# Nanobody design against regulatory protein Spx

The target is the regulatory protein Spx from Alphaproteobacteria.

Target sequence: MRIWGLKNCDTCRKAAKALEGAGRTLDYVDVRADGVSAADIARFFDTFGDALVNKRSTTWRGLSEDERAGDPVALLAQHPTLMKRPVIEADGQLTLGWDAKMQAKWLENGA

Starting nanobody, numbered sequentially rather than by an antibody scheme: EVQLVESGGGLVQPGGSLRLSCAASGFTLSSSYAIGWVRRAPGKGEELVAYLYLDDGTTDYADSVKGRFTISADISKNTAYLQMNSLRVEDTAVYYCAKDDLSYPDPEDHWGQGTLVTVSS

Predicted complex (target, then binder):
């Protein structure tokens, strides 16, 4: 199981702890410290679309209209905090976030 | 209540320097935050000019200010700073301090009210 997150993100830490408590072995990727390849960002964007982008961040609100209309894969590679987290991959599935629906998906089915 | 209060703006000649301050209140600057300086020139959109990650001190700058502006923070004073050197007329704008709480996966940013910088002869 692979998780893309940020080491200082409480939601990502809670997700990792819950998944390990459910018996999962995690490969944790810190999107700032470890980076995220353009190929992985493209895969995530193909699955989630605009939902992948945090449009309420300082970085997003500081962009021009031309920059916002540009290539989202390149933009997320340059500004890791624009990418919503956690992204979780296992069992041939890719998910975004750690709401009740995502918790049910990973914890109830994996128990 | 959570507040960011900018200060240090004013009138300065081209080539001059200013130091902006961003005083945080209602919360303590911590390693889970990033601080940004965003400017809005008259009749123009917003531009993120500087960004500072408080966990490791990593910074990022807009190309328009790179080499001239320096973002920093003093945790003991609960304050962030923007040192602006070699100022140009195009740097004239209202400057806002903003924070992102990176402990949340999709946080709404928080902005101050801004401080005006005017660069003119």
């Amino acid at each position: 199981m692979r998780i893309w997150g940020l080491k200082n993100c409480d939601t990502c830490r809670k997700a990792a702890k819950a998944l390990e408590g459910a018996g999962r072995t995690l490969d944790y990727v810190d999107v700032r410290a470890d980076g995220v390849s353009a190929a992985d960002i493209a895969r995530f964007f193909d699955t989630f679309g605009d939902a992948l982008v945090n449009k309420r961040s300082t970085t997003w609100r500081g962009l021009s209209e031309d920059e916002r209309a540009g290539d989202p894969v390149a933009l997320l590679a340059q500004h890791p905090t624009l990418m919503k987290r956690p992204v979780i991959e296992a069992d041939g599935q890719l998910t975004l976030g750690w709401d009740a629906k995502m918790q049910a998906k990973w914890l109830e089915n994996g128990a | 209540e959570v507040q960011l209060v900018e200060s240090g703006g004013g009138l300065v000649q081209p080539g001059g320097s200013l130091r902006l301050s961003c005083a945080a209140s209602g919360f303590t600057l911590s390693s889970s935050y990033a601080i940004g300086w965003v400017r809005r020139a008259p009749g123009k959109g917003e531009e993120l000019v500087a960004y500072l990650y408080l966990d490791d001190g990593t910074t990022d700058y807009a190309d328009s200010v790179k080499g001239r502006f320096t973002i920093s923070a003093d945790i003991s004073k609960n304050t962030a700073y923007l040192q602006m050197n070699s100022l140009r007329v195009e740097d004239t704008a209202v400057y806002y301090c903003a924070k992102d709480d990176l402990s949340y996966p999709d946080p709404e940013d928080h902005w101050g009210q801004g401080t005006l910088v005017t660069v003119s002869s």

All structures and outcomes described here are computed predictions, and none comes from an experiment.

P105A yields a binder that is predicted to grip the target about as firmly as the starting design. P105 sits in the binder's CDR3 and rests against target T11 and R85, and alanine keeps both contacts. A small side chain seems to be enough here, even without the rigidity of the proline ring. The starting design remains the current lead.

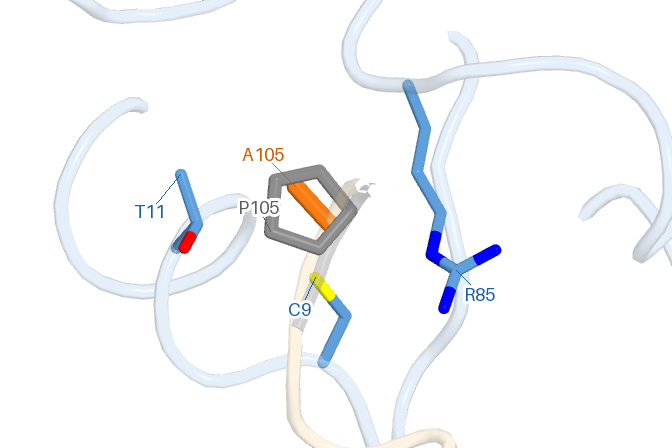
P105A with the old side chain in gray, the new one in orange and target residues C9, T11 and R85 in blue. Only one of the repeated predictions is pictured each time, with dashes for its possible hydrogen bonds; the text counts only contacts that most of the models share.

Taken alone, the S103Q mutant is expected to bind less tightly than the current lead. S103, in CDR3, lies against target D10, and their backbones share a hydrogen bond. With glutamine, the binder has no reliable placement on the target. Glutamine could in principle make the same backbone bond, so its extra length may be the difficulty where the chains run so close. S103 stays.

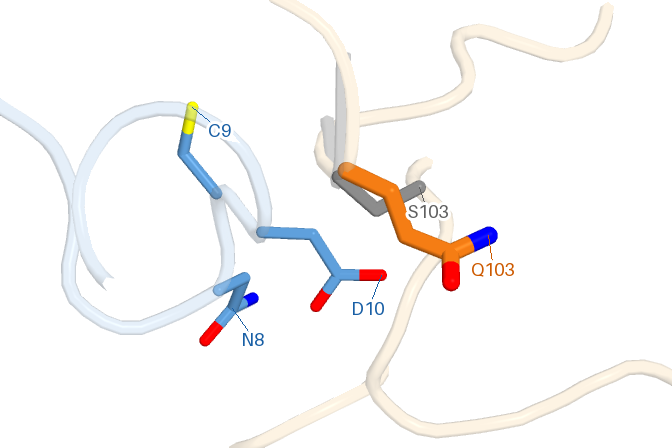
S103Q beside target residues N8, C9 and D10.

There is reason to expect that Y53E makes binding weaker. The CDR2 tyrosine leans on target R32 and T81, whereas the mutant's bound position is uncertain. An acid near an arginine looks attractive, but R32 already forms salt bridges with binder D55 and D56. The swap probably gives up a broad packing surface while crowding more negative charge into the loop, and it is dropped.

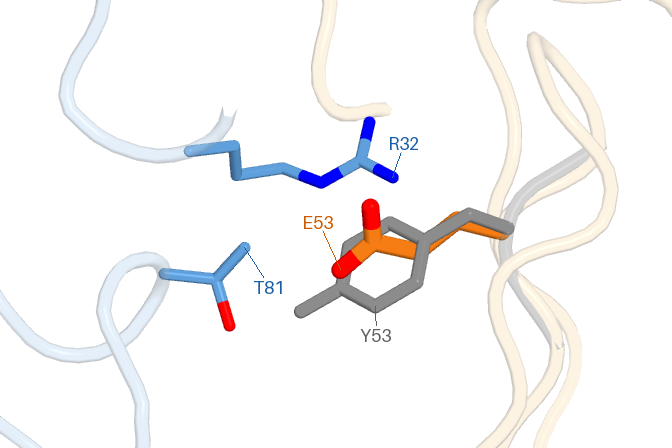
Y53E laid onto the earlier design's pose, with target residues R32 and T81.

For Y53D against the current lead, the computed outcome is negative for binding. The ring that meets target R32 and T81 is again removed, and no dependable complex emerges. Aspartate has the charge of glutamate with a shorter reach, so the two results together suggest that an acid of either length is a poor substitute for aromatic packing. Y53 is kept.

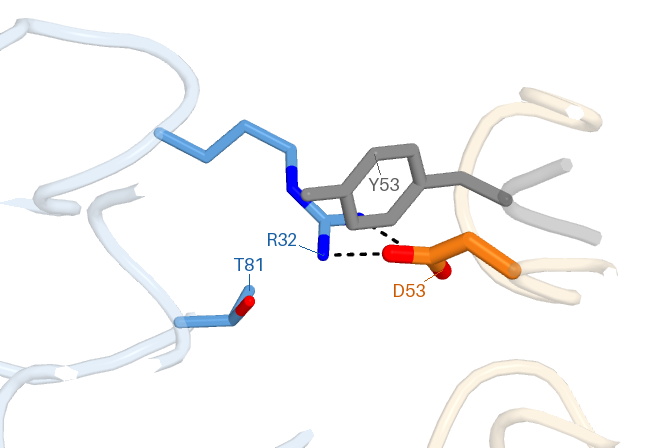
Y53D beside target residues R32 and T81.

D109A gives a binder modelled to hold the target less firmly than the current lead. D109, in CDR3, forms a salt bridge with target R61, hydrogen bonds to the backbone of T58 and touches S57, T58 and R61. Its own backbone also pairs with that of target R56. The mutant cannot be placed with confidence, plausibly because a methyl group supplies neither the charge nor the hydrogen-bond acceptors. The swap is set aside.

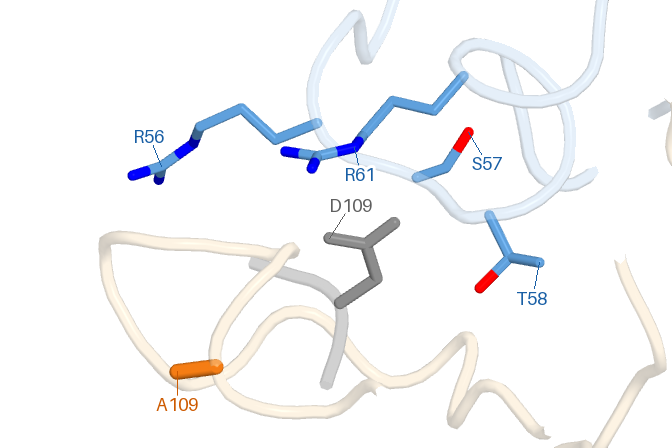
D109A laid onto the earlier design's pose, with target residues R56, S57, T58 and R61.

On its own, D106I is predicted to bind less tightly than the current lead. This CDR3 aspartate lies against target K84 and forms a salt bridge with it. Isoleucine offers a branched, oily side chain that cannot balance the lysine's charge, which may be why the mutant has no well-defined binding arrangement. The lead is unchanged.

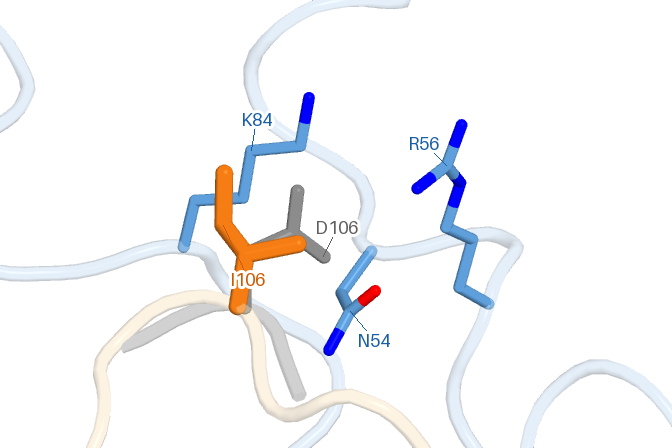
D106I beside target residues N54, R56 and K84.

D106T can be expected to weaken binding. Threonine is polar and close to aspartate in size, but it cannot replace the salt bridge to target K84, and this mutant's contacts are also too uncertain to describe. Read alongside isoleucine, it suggests that the position needs negative charge and that polarity alone falls short. D106 stays.

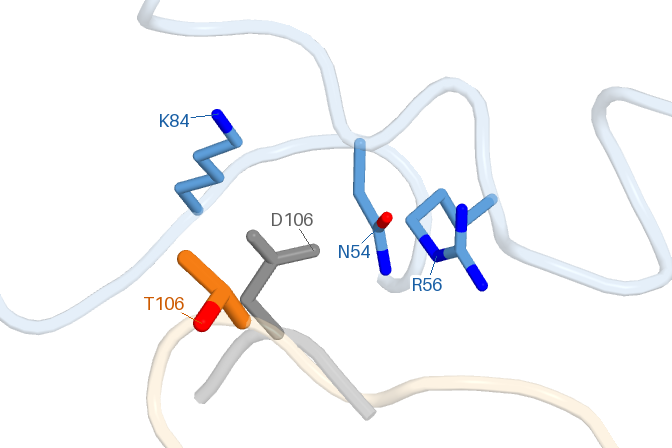
D106T beside target residues N54, R56 and K84.

Computed against the current lead, L102Q comes out unfavorable for binding. L102, in CDR3, nestles against target L6 and T81 while its backbone hydrogen bonds to R85. The glutamine mutant finds no convincing fit. A likely reason is that a polar amide is costly to bury against the nonpolar surfaces that suit leucine. L102 is kept.

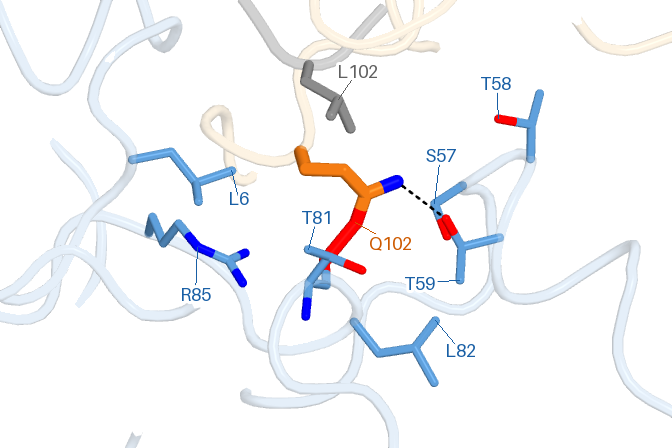
L102Q among target residues including L6, T81, L82 and R85.

S30R yields a binder that is predicted to grip the target more firmly than the current lead. Neither serine nor arginine at this CDR1 position makes a lasting contact with the target. The changes appear in CDR3, where binder D100 now touches target S57, binder P105 touches target C9, and binder D106 gains a salt bridge with target R56. Any effect seems indirect, and the contacts do not show how it arises. The S30R mutant becomes the current lead.

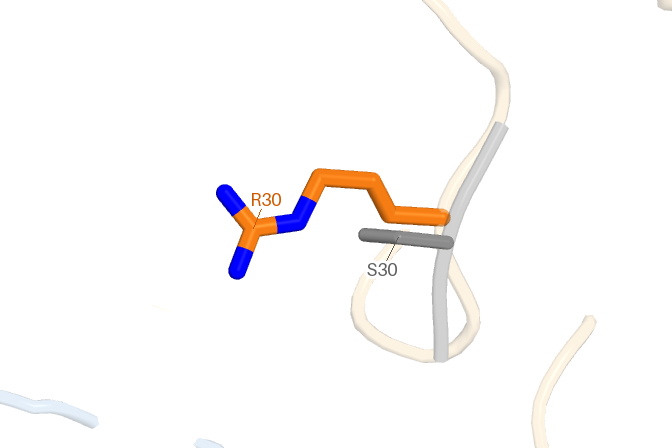
S30R, with no target residue close enough to be drawn.

With Y104K added, the binder is expected to bind far more tightly than the current lead. Both residues at this CDR3 position contact the target only through a backbone hydrogen bond to R85. Nearby, binder D106 gains a hydrogen bond to target N54 and a backbone hydrogen bond to R56, and recovers the K84 salt bridge seen in the starting design. Binder P105 loses touch with target C9. Lysine may favor a loop shape that seats D106 better, although its own contacts do not explain the gain. The current lead now carries S30R and Y104K.

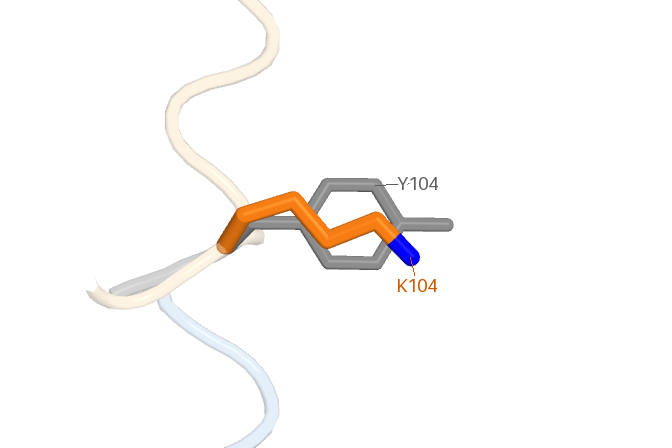
Y104K, with no target residue close enough to be drawn.

There is reason to expect that D100N makes binding much weaker. In the current lead, D100 of CDR3 sits against target S57 and T58 and hydrogen bonds to both the side chain and the backbone of T58. With asparagine, no trustworthy bound structure emerges. The amide keeps nearly the same shape but removes the charge and turns an acceptor into a donor, which suggests that the site depends on the carboxylate itself. The swap is dropped.

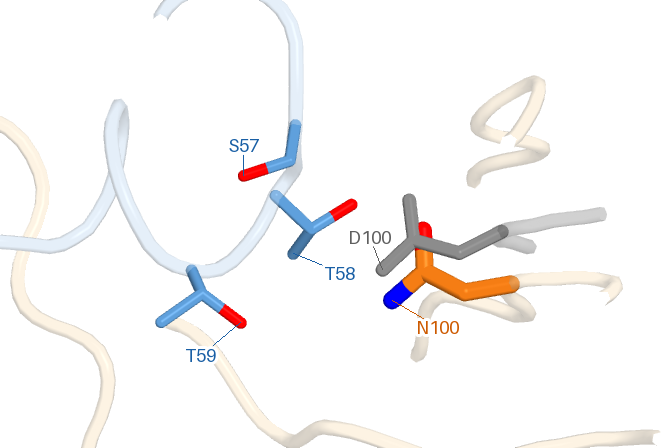
D100N beside target residues S57, T58 and T59.

For P105F against the current lead, the computed outcome is strongly negative for binding. Phenylalanine keeps proline's contacts with target T11 and R85 and also reaches K84, L96 and G97. Binder D109 gains a hydrogen bond to the backbone of target T58, but binder D106 loses its bond to target N54. Since alanine is tolerated in the starting design, bulk is a likelier problem than the loss of proline: the large ring may touch more of the target while displacing its neighbor. P105 stays.

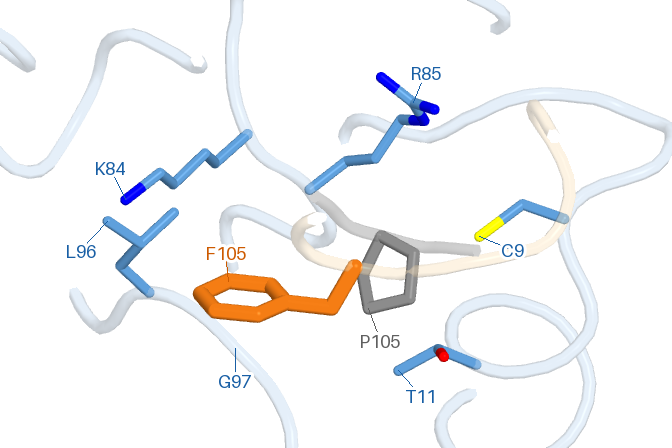
P105F among target residues C9, T11, K84, R85, L96 and G97.

D100A produces a binder modelled to hold the target far less firmly than the current lead. Alanine retains none of the aspartate's contacts with target S57 and T58. The surrounding binder residues rearrange: D109 picks up hydrogen bonds to T58 and W111 moves against it, while Y51 loses contact with T58 and D109 gives up its salt bridge to target R61. These shifts apparently cannot make up for the missing carboxylate, in keeping with the asparagine result. D100 is kept.

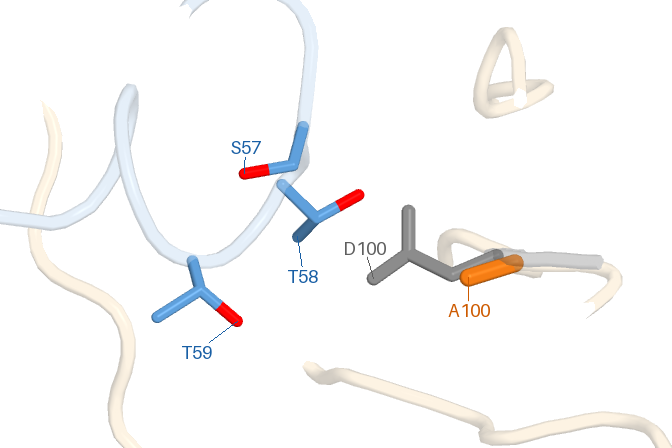
D100A beside target residues S57, T58 and T59.

Taken alone, D106Y is predicted to bind much less tightly than the current lead. Tyrosine rests against target N54 and K84, but the salt bridges to R56 and K84 and the hydrogen bonds to N54 and R56 are gone. Binder D100 also parts from target S57, and binder L102 from target L6. As with isoleucine and threonine, a neutral side chain seems unable to satisfy this positively charged patch. The lead is unchanged.

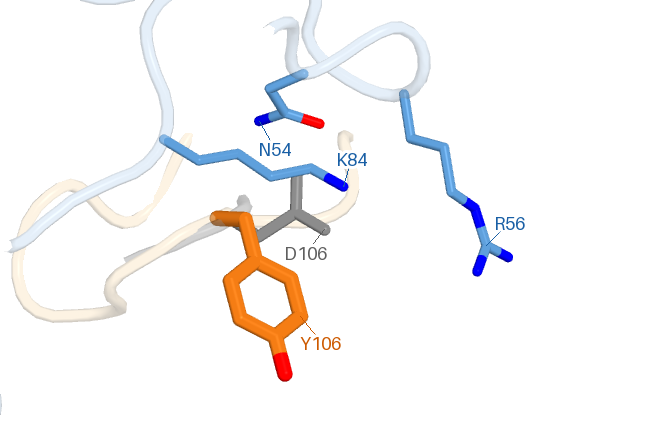
D106Y beside target residues N54, R56 and K84.

P107E can be expected to weaken binding greatly. The backbone of P107, in CDR3, hydrogen bonds to target N54, whereas glutamate only grazes N54 and R56. Neighboring D106 loses its hydrogen bond to N54 and its salt bridge with R56, and binder D100 leaves target S57. Binder P105 gains a contact with target C9, and binder D109 a hydrogen bond to the backbone of target T58. Proline probably holds the loop in a shape that presents D106, a job that a flexible acid cannot do. P107 stays.

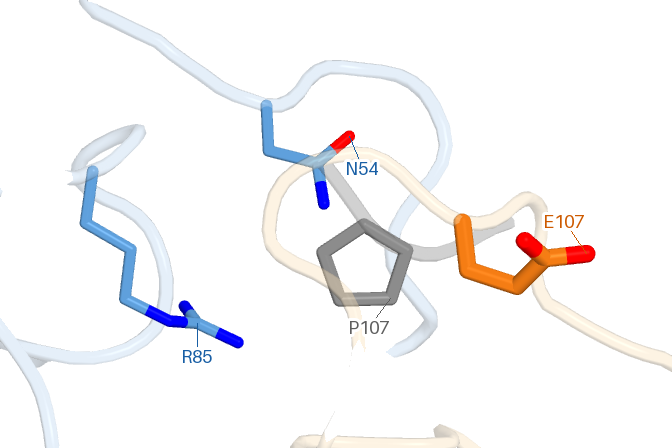
P107E beside target residues N54 and R85.

Computed on the current lead, which carries S30R and Y104K, Y53D comes out strongly unfavorable for binding. Here the tyrosine rests on target R32 alone, and replacing it leaves the binder's position unresolved. This agrees with both acidic swaps in the starting design and suggests that the ring still matters after the gains in CDR3. The swap is not carried forward.

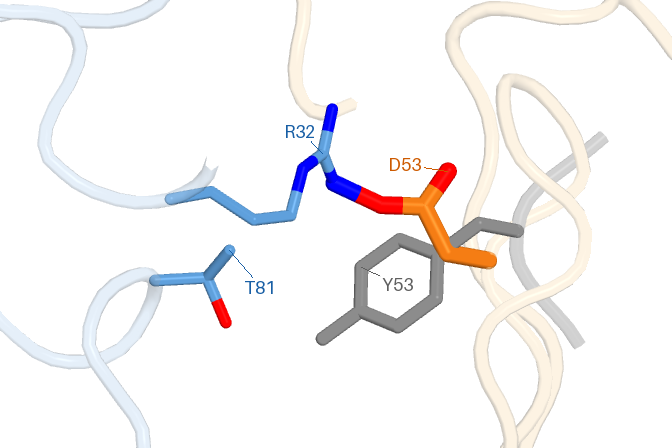
Y53D beside target residues R32 and T81.

The best design overall is the starting nanobody with S30R and Y104K. It is predicted to bind far better than the start, and its interface is modelled with moderate confidence.

Final sequence: EVQLVESGGGLVQPGGSLRLSCAASGFTLRSSYAIGWVRRAPGKGEELVAYLYLDDGTTDYADSVKGRFTISADISKNTAYLQMNSLRVEDTAVYYCAKDDLSKPDPEDHWGQGTLVTVSS

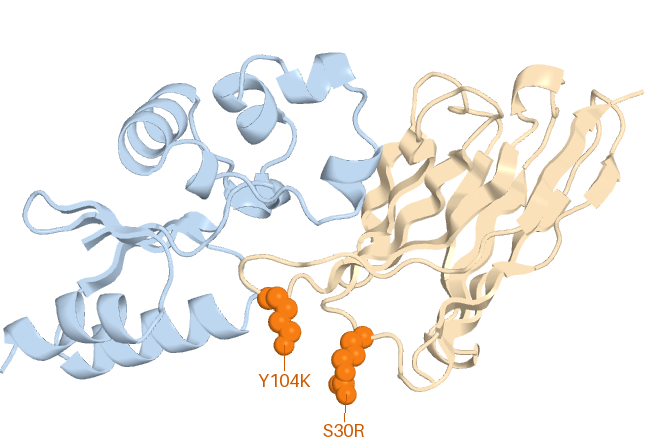
The whole final complex, with the target in pale blue, the binder in pale orange and the side chains changed by S30R and Y104K as orange spheres.

Against this target, the predictions favor a CDR3 that places acidic side chains precisely along a basic, polar surface. Binder D100 hydrogen bonds to target T58, binder D106 engages target N54, R56 and K84, and binder D109 pairs with target R61. Every neutral replacement tried at these positions lowers predicted binding, even one as close as asparagine. Binder D55, D56 and E108 form further salt bridges, though no mutant tests them.

Around these charges, the predictions favor a binder with an aromatic ring at 53 against target R32, a hydrophobic side chain at 102 against target L6 and T81, compact residues at 103 and 105, and proline at 107. They also favor arginine at 30 and especially lysine at 104, apparently through indirect effects, since neither side chain makes a steady target contact. The swaps to avoid are those that remove the key carboxylates, make 102 polar, add bulk at 103 or 105, or trade Y53 or P107 for an acid, even though a target arginine lies nearby.